A protein surface that mixes hydrocarbon side chains with charges and exposed backbone poses a chemical problem: a binder must cover the oily parts without stranding polar groups away from water. Here that surface belonged to an HTH luxR-type domain-containing protein from Pseudomonas, and the binder was a nanobody.

Target sequence: MYTASPTLLQPKTLPAKPHGYADTPHIPPKLSAKEQQILKWCAIGKSSWEIGRILNCSEAGVNYHFCNIRRKFGVSSRWLALVKALEMGIIHLEREAELHLSAGQKTR

Starting nanobody: QVQLVETGGGLVQPGGSLRLSCTASGFIINNYLMTWYRQAPGKQRELVAVIARATDRPNYTDSVRGRFTISRDNTKNMVYLQMNSLKPEDTAVYYCNVATLSSWGQGTQVTVSS

Backbone model:
Amino acid sequence: MYTASPTLLQPKTLPAKPHGYADTPHIPPKLSAKEQQILKWCAIGKSSWEIGRILNCSEAGVNYHFCNIRRKFGVSSRWLALVKALEMGIIHLEREAELHLSAGQKTR
Amino acid sequence: QVQLVETGGGLVQPGGSLRLSCTASGFIINNYLMTWYRQAPGKQRELVAVIARATDRPNYTDSVRGRFTISRDNTKNMVYLQMNSLKPEDTAVYYCNVATLSSWGQGTQVTVSS
Repeated sequence: MYTASPTLLQPKTLPAKPHGYADTPHIPPKLSAKEQQILKWCAIGKSSWEIGRILNCSEAGVNYHFCNIRRKFGVSSRWLALVKALEMGIIHLEREAELHLSAGQKTR
Repeated sequence: QVQLVETGGGLVQPGGSLRLSCTASGFIINNYLMTWYRQAPGKQRELVAVIARATDRPNYTDSVRGRFTISRDNTKNMVYLQMNSLKPEDTAVYYCNVATLSSWGQGTQVTVSS
């Protein structure tokens, strides 16, 4: 029988907390200025080839930097590295700061 | 004030389709990188899809590429995840997020079973 109206109550069978979000203290990785630039362009949707054109380096060079970035965050995806960098405040996009202010709630 | 609410989950047979919706309030989604995650029981939460700010360029984890499509509707302040050709391994709670939020919504359960 399909449950038609699940409540917003906390289910007893909730999955375990995601790795790295709540229960483990983390020292934020340190990113070079180049790595930060690359992540900011990634957030806009630029490919490694496009980023190479923008930063006057090869696509392979950009991919090398993404490899280092992924290793620093301990993740297998440049997108997850980007998301973690934003969540940890290591990089800021112009309009991400407005989201924190408009929320009316701060993380402490 | 800022809130993301996921809807559209359900029970579906393998090969079926579902469209998830994420309704945002308290901010305007077109200025932000928006994401979908999923978490299966006993597994780590994993990134499924992102949609870039400015260009709306999507990207996907390899296991869903070609089957899932992320999109946004800025006039309704909503993000979507169209899921086609669903497989049992897609069974999970799906969450949308904005990278700067520190908390997660309730998510929406997707169950693919024969």

Residues were numbered sequentially along each chain, not by an antibody scheme. Nothing was measured in a laboratory; the structures and each effect on binding were computed. Mutations were made in the working design, the best so far, initially the starting nanobody.

## Design 1

p.Leu33Glu/p.Arg53Pro/p.Thr100Arg altered all three binding loops (CDRs). Leu33 had touched target Ala43 and Leu82, Arg53 had bonded backbone to backbone with Ala43 while touching Ile44 and Leu93, and Thr100 had lacked a steady partner. Together the mutations strongly disfavored predicted binding and were dropped. No reliable complex emerged. Burying a charge or losing a backbone NH to proline could have contributed, but neither was isolated.

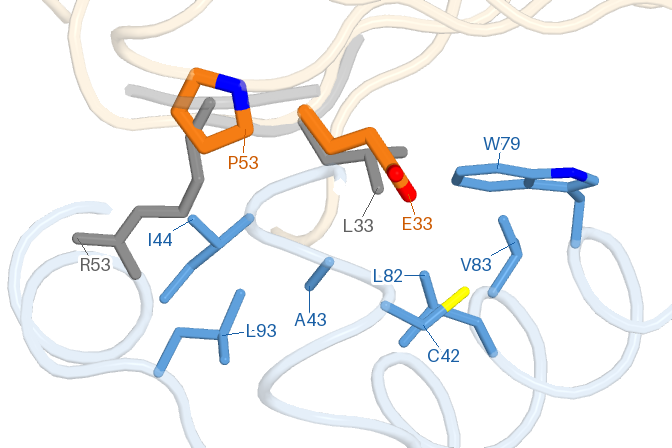
p.Leu33Glu/p.Arg53Pro near target Ala43, Ile44 and Leu82, with old side chains gray, new ones orange and target residues blue. The close-ups each come from a single predicted structure, whose polar contacts are dashed; the text follows the consensus of the predictions, so the two can differ.

## Design 2

p.Leu33Arg changed only the CDR1 leucine lying against target Ala43 and Leu82. The computed outcome was a large loss relative to the working design. The nanobody could not be placed with confidence, probably because this nonpolar patch could not accommodate a long, charged side chain.

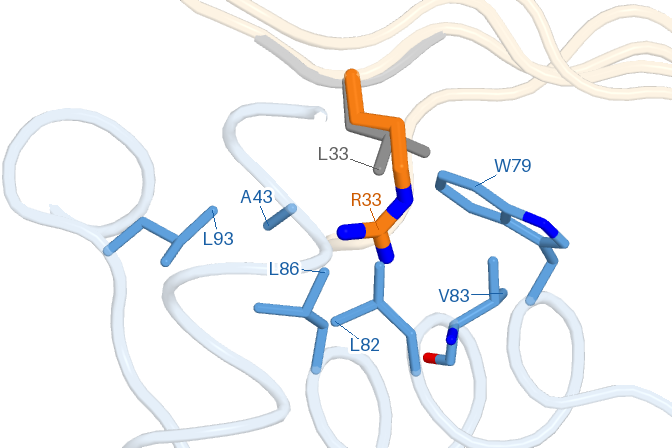
p.Leu33Arg near target Ala43, Leu82 and Leu86.

## Design 3

p.Ala52Phe enlarged a CDR2 residue that rested on target Ile44. It seemed to leave predicted affinity lower, and alanine stayed. The binding arrangement became uncertain, suggesting too little room for a ring.

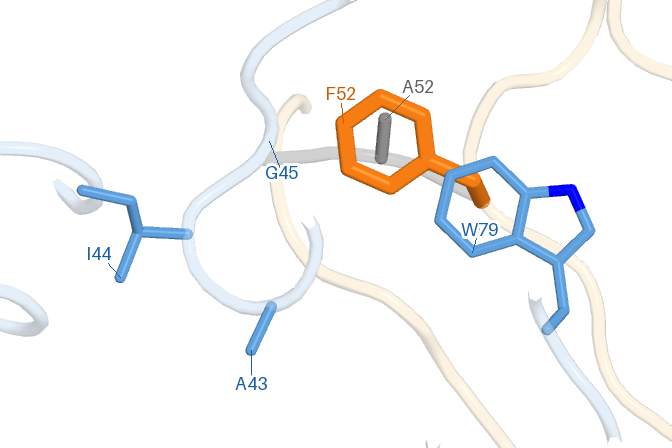
p.Ala52Phe near target Ile44 and Trp79.

## Design 4

p.Thr100Glu put an acid at a CDR3 position with no consistent target contact. With it in place, the modelled nanobody plausibly bound better, and it became the working design. The nanobody shifted, and Glu100 lay against target Leu86 while hydrogen-bonding to the Leu93 backbone. The longer side chain apparently reached partners that threonine could not.

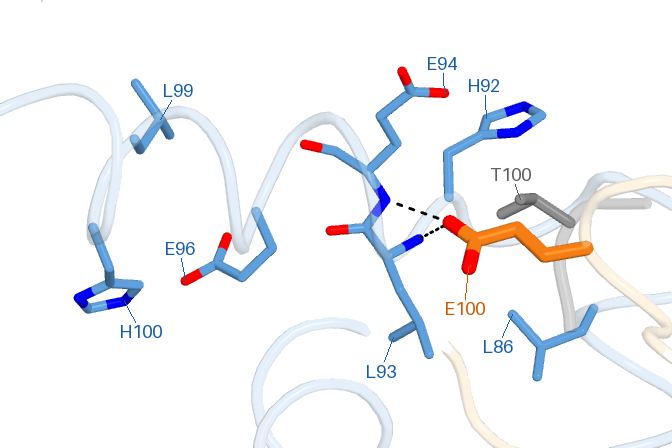
p.Thr100Glu near target Leu86, His92 and Leu93.

## Design 5

p.Thr35Asp replaced a CDR1 residue that only grazed target Val83. The mutation strongly disfavored predicted binding and was discarded. No dependable placement remained. So slight a contact did not explain the loss, although a carboxylate shielded from water may have been costly.

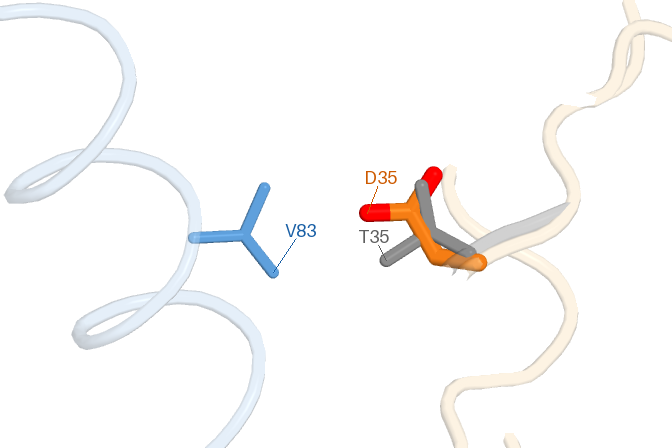
p.Thr35Asp near target Val83.

## Design 6

p.Leu33Tyr substituted an aromatic ring for the leucine that had met target Ala43 and Leu82. Against the working design, the prediction was a large loss. As with arginine, no convincing complex formed, suggesting that size and shape mattered here even without a charge.

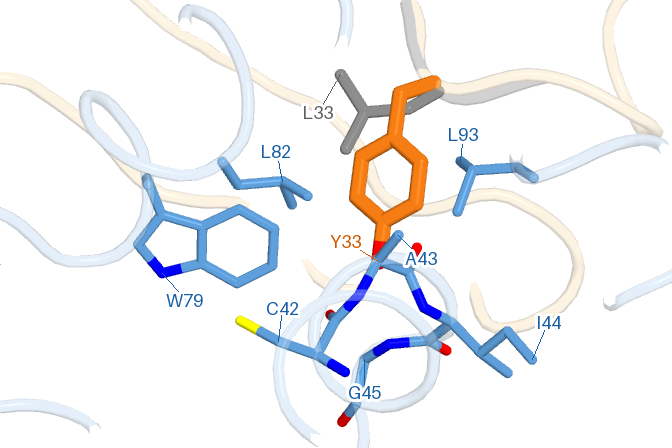
p.Leu33Tyr near target Ala43, Trp79 and Leu82.

## Design 7

p.Asn59Arg/p.Asn97Arg/p.Ala99Ile changed CDR2 and CDR3. Asn59 had rested on target Trp79, Asn97 had brushed Glu87, and Ala99 had touched Val83 and Glu87. Modelled affinity appeared lower, and the set was dropped. In a shifted complex, Arg59 still met Trp79, Arg97 formed a salt bridge with Glu87, and Ile99 added Leu86. These added contacts did not explain the decline.

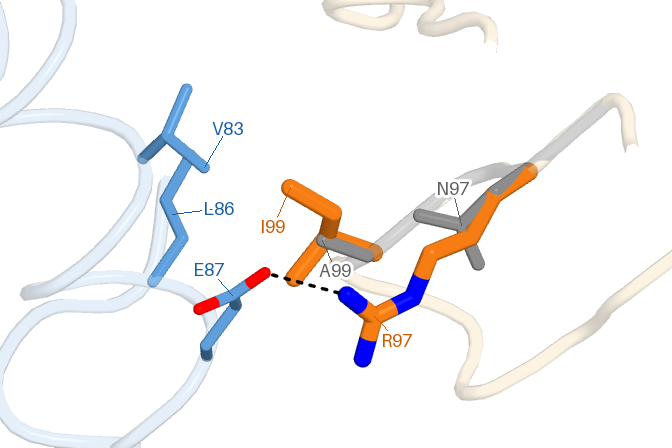
p.Asn97Arg/p.Ala99Ile near target Val83, Leu86 and Glu87.

## Design 8

p.Val50Tyr replaced a CDR2 valine seated against target Trp79. With tyrosine there, the nanobody was expected to bind worse, so valine stayed. It docked differently, with Tyr50 on target Leu86 and Leu93. The ring probably did not fit beside Trp79.

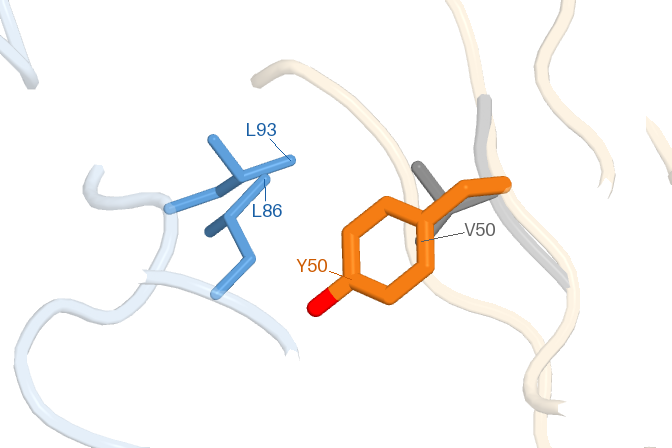
p.Val50Tyr near target Leu86 and Leu93.

## Design 9

p.Ala52Ser added a hydroxyl to the methyl group facing target Ile44. This strongly disfavored computed binding. No trustworthy arrangement was found. Taken with the phenylalanine result, this suggested that the position needed to be both small and nonpolar.

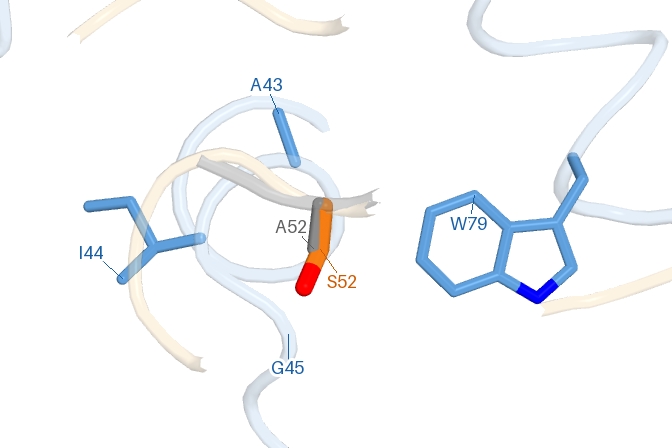
p.Ala52Ser near target Ala43, Ile44 and Gly45.

## Design 10

p.Thr55Gly removed a CDR2 side chain that touched target Ile44 and hydrogen-bonded to its backbone. The predicted outcome was a large loss against the working design. The complex became poorly defined, perhaps because glycine gave up both interactions and loosened the loop.

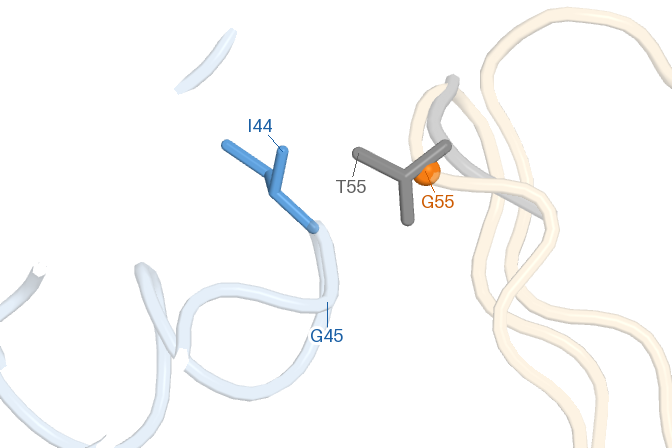
p.Thr55Gly near target Ile44 and Gly45.

## Design 11

p.Asn31Ser/p.Ala99Pro/p.Ser102Lys altered CDR1 and CDR3. Of the old residues, only Ala99 had steady contacts, with target Val83 and Glu87. Predicted affinity seemed higher, and all three mutations entered the working design. The nanobody shifted, placing Ser31 on target Arg95, Pro99 on Val83 and Lys102 on Glu87. Binder Tyr32 also reached Arg95, Leu33 reached Leu86, and Arg53 bonded to the Glu94 backbone. Proline may have stiffened the loop and lysine may have complemented the acid, but credit could not be assigned.

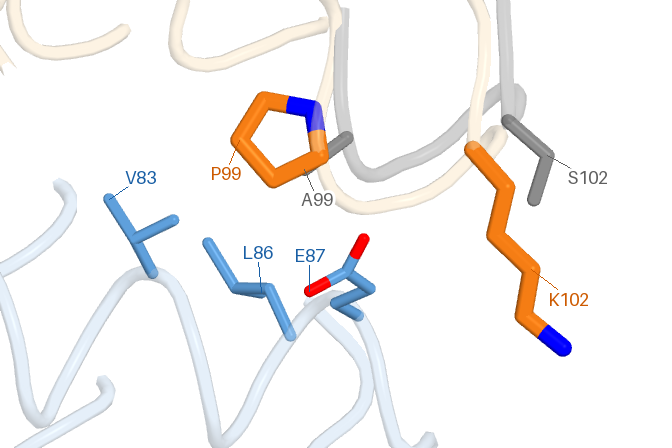
p.Ala99Pro/p.Ser102Lys near target Val83, Leu86 and Glu87.

## Design 12

p.Thr55Ile exchanged the threonine bonded to the backbone of target Ile44 for a branched hydrocarbon. The modelled nanobody plausibly bound worse, and threonine was retained. Ile55 touched target Ile44, Gly45 and Lys46, and binder Arg57 gained a salt bridge to Glu50, but the hydrogen bond disappeared. Packing probably compensated in part, since the loss was milder than with glycine.

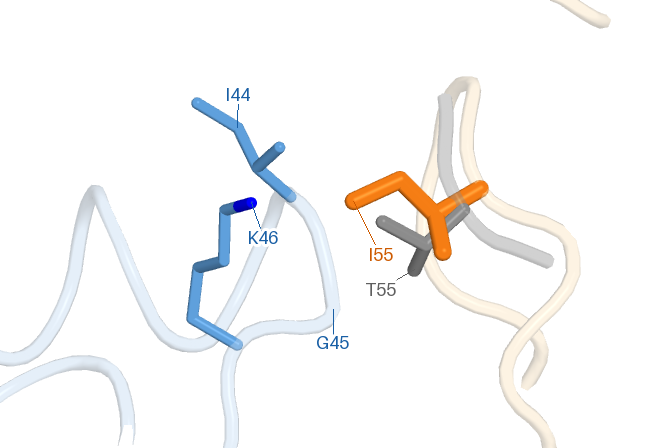
p.Thr55Ile near target Ile44, Gly45 and Lys46.

## Design 13

p.Ile28Thr changed a CDR1 residue with no regular target partner. Its influence on predicted binding was about neutral, and it was not kept. Thr28 also made no steady contact, which likely explained the tolerance. New contacts from binder Tyr37 to target Val83 and from Arg57 to Glu50 brought no evident benefit.

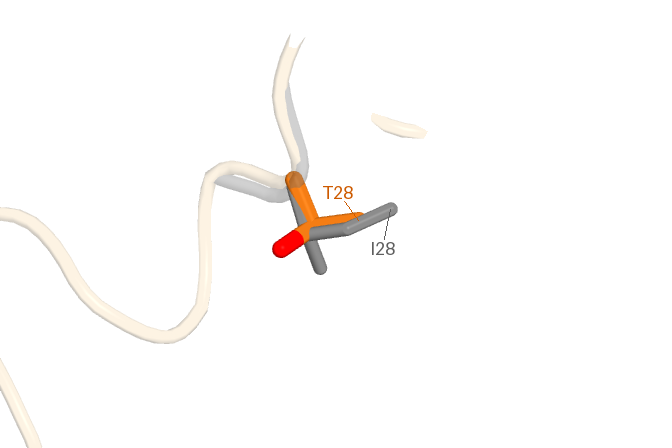
p.Ile28Thr, with no target residue close enough to draw.

## Design 14

p.Ser31Glu/p.Tyr32Phe/p.Leu33Trp rewrote a CDR1 stretch in which Ser31 and Tyr32 had touched target Arg95, and Leu33 had met Ala43, Leu82 and Leu86. The computed result was a large loss, and the set was rejected. The nanobody had no reliable placement. Crowding by tryptophan would fit the earlier Leu33 results, though the other mutations may have contributed.

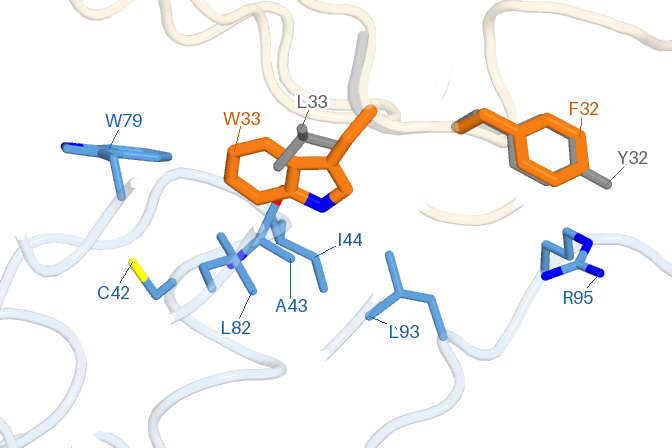
p.Tyr32Phe/p.Leu33Trp near target Ala43, Leu82 and Arg95.

## Design 15

p.Arg57Ala shortened a CDR2 residue that touched target Gly45 and Ser47 and bonded to the Gly45 backbone. It seemed to leave predicted affinity about where it was, and arginine stayed. Ala57 still touched Gly45, while the complex shifted and binder Glu100 lost contact with target Leu86. The long side chain appeared dispensable.

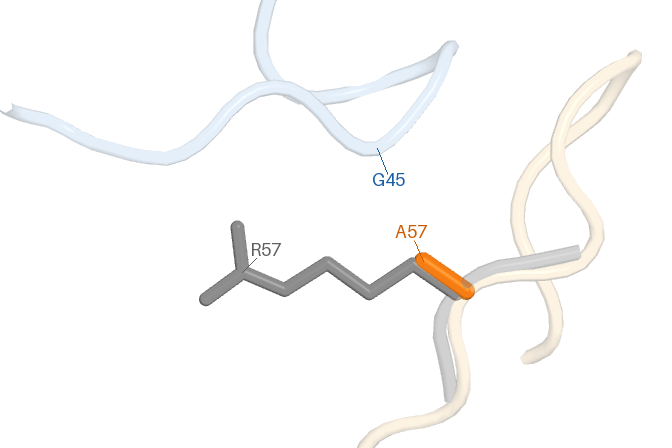
p.Arg57Ala near target Gly45.

## Design 16

p.Ile28Ala/p.Asn59Gly/p.Pro99Leu replaced the unengaged isoleucine, the asparagine on target Trp79 and the proline on Val83. With these in place, binding was expected to be worse, and none was kept. In a shifted complex, Gly59 only skimmed Trp79, while Leu99 touched Val83 and Leu86. Binder Tyr37, Leu47 and Asp62 gained contacts, but Tyr32 lost target Arg95, and Leu33 lost Ala43 and Leu86. Poorer packing by CDR1 and at Trp79 may have outweighed the gains, though no mutation was isolated.

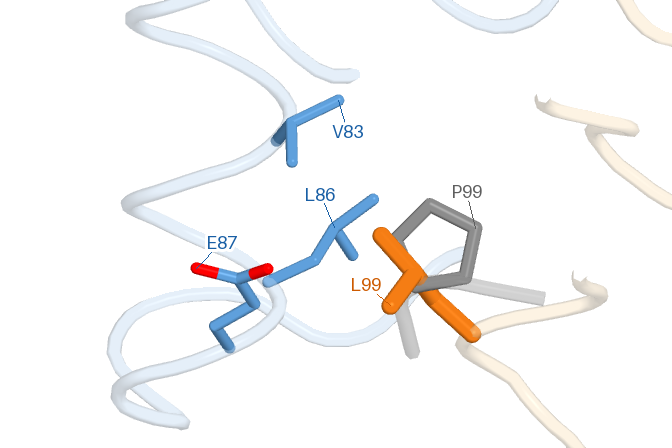
p.Pro99Leu near target Val83, Leu86 and Glu87.

## Design 17

p.Arg53Ile replaced a CDR2 arginine that touched target Ile44, Leu93 and Arg95 and bonded to the backbones of Ala43 and Glu94. The mutation favored predicted binding and was adopted. Ile53 kept the backbone bond to Ala43 and lay against Ala43 and Ile44, giving up the other contacts. A compact hydrocarbon probably suited this nonpolar patch better than a flexible, charged chain.

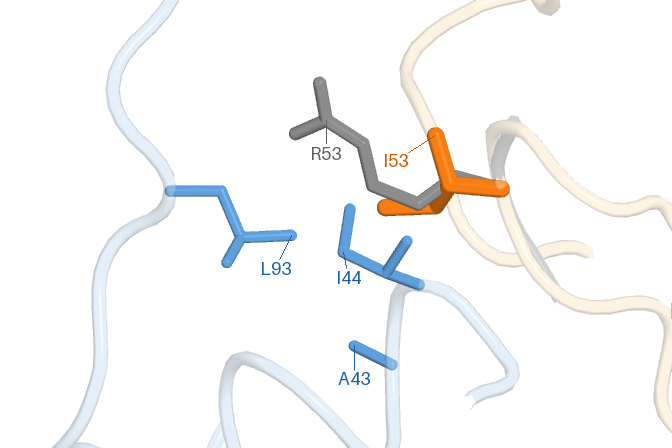
p.Arg53Ile near target Ala43, Ile44 and Leu93.

## Requirements of the site

Design 17 was the best overall. It carried p.Asn31Ser/p.Arg53Ile/p.Ala99Pro/p.Thr100Glu/p.Ser102Lys, had a confidently modelled interface and was predicted to bind far better than the starting nanobody.

Final sequence: QVQLVETGGGLVQPGGSLRLSCTASGFIINSYLMTWYRQAPGKQRELVAVIAIATDRPNYTDSVRGRFTISRDNTKNMVYLQMNSLKPEDTAVYYCNVPELKSWGQGTQVTVSS

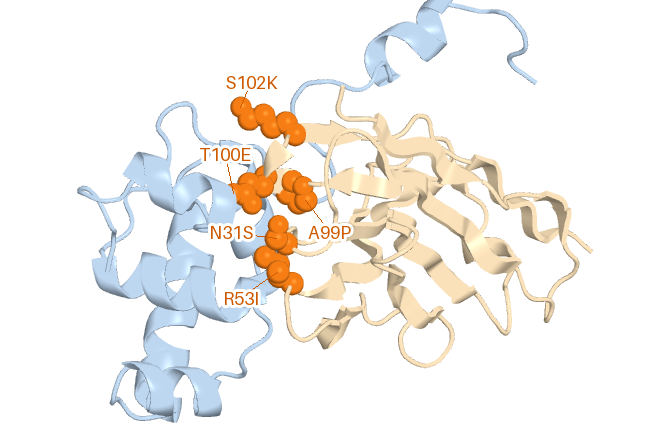
The final complex, with the target pale blue, the nanobody pale orange and side chains that differ from the start as orange spheres.

The predictions favored a core of modestly sized nonpolar binder residues: Leu33 on target Ala43, Leu82 and Leu86, Val50 on Trp79, a small Ala52, and Ile53 on Ala43 and Ile44. Hydrogen bonds flanked it, from the binder's residue 53 backbone to Ala43, from Thr55 to Ile44 and from Asn59 to Trp79. They also favored glutamate at binder position 100, which ultimately bonded to target His92 and the Leu93 backbone and formed a salt bridge with Arg95. Ser31, Pro99 and Lys102 were supported only as a group, while positions 28 and 57 each tolerated a smaller residue.

The predictions argued against aromatic bulk at binder positions 33, 50 and 52, arginine at 33, aspartate at 35, a hydroxyl at 52 and loss of the hydroxyl at 55. A close chemical fit appeared to matter more than additional contacts.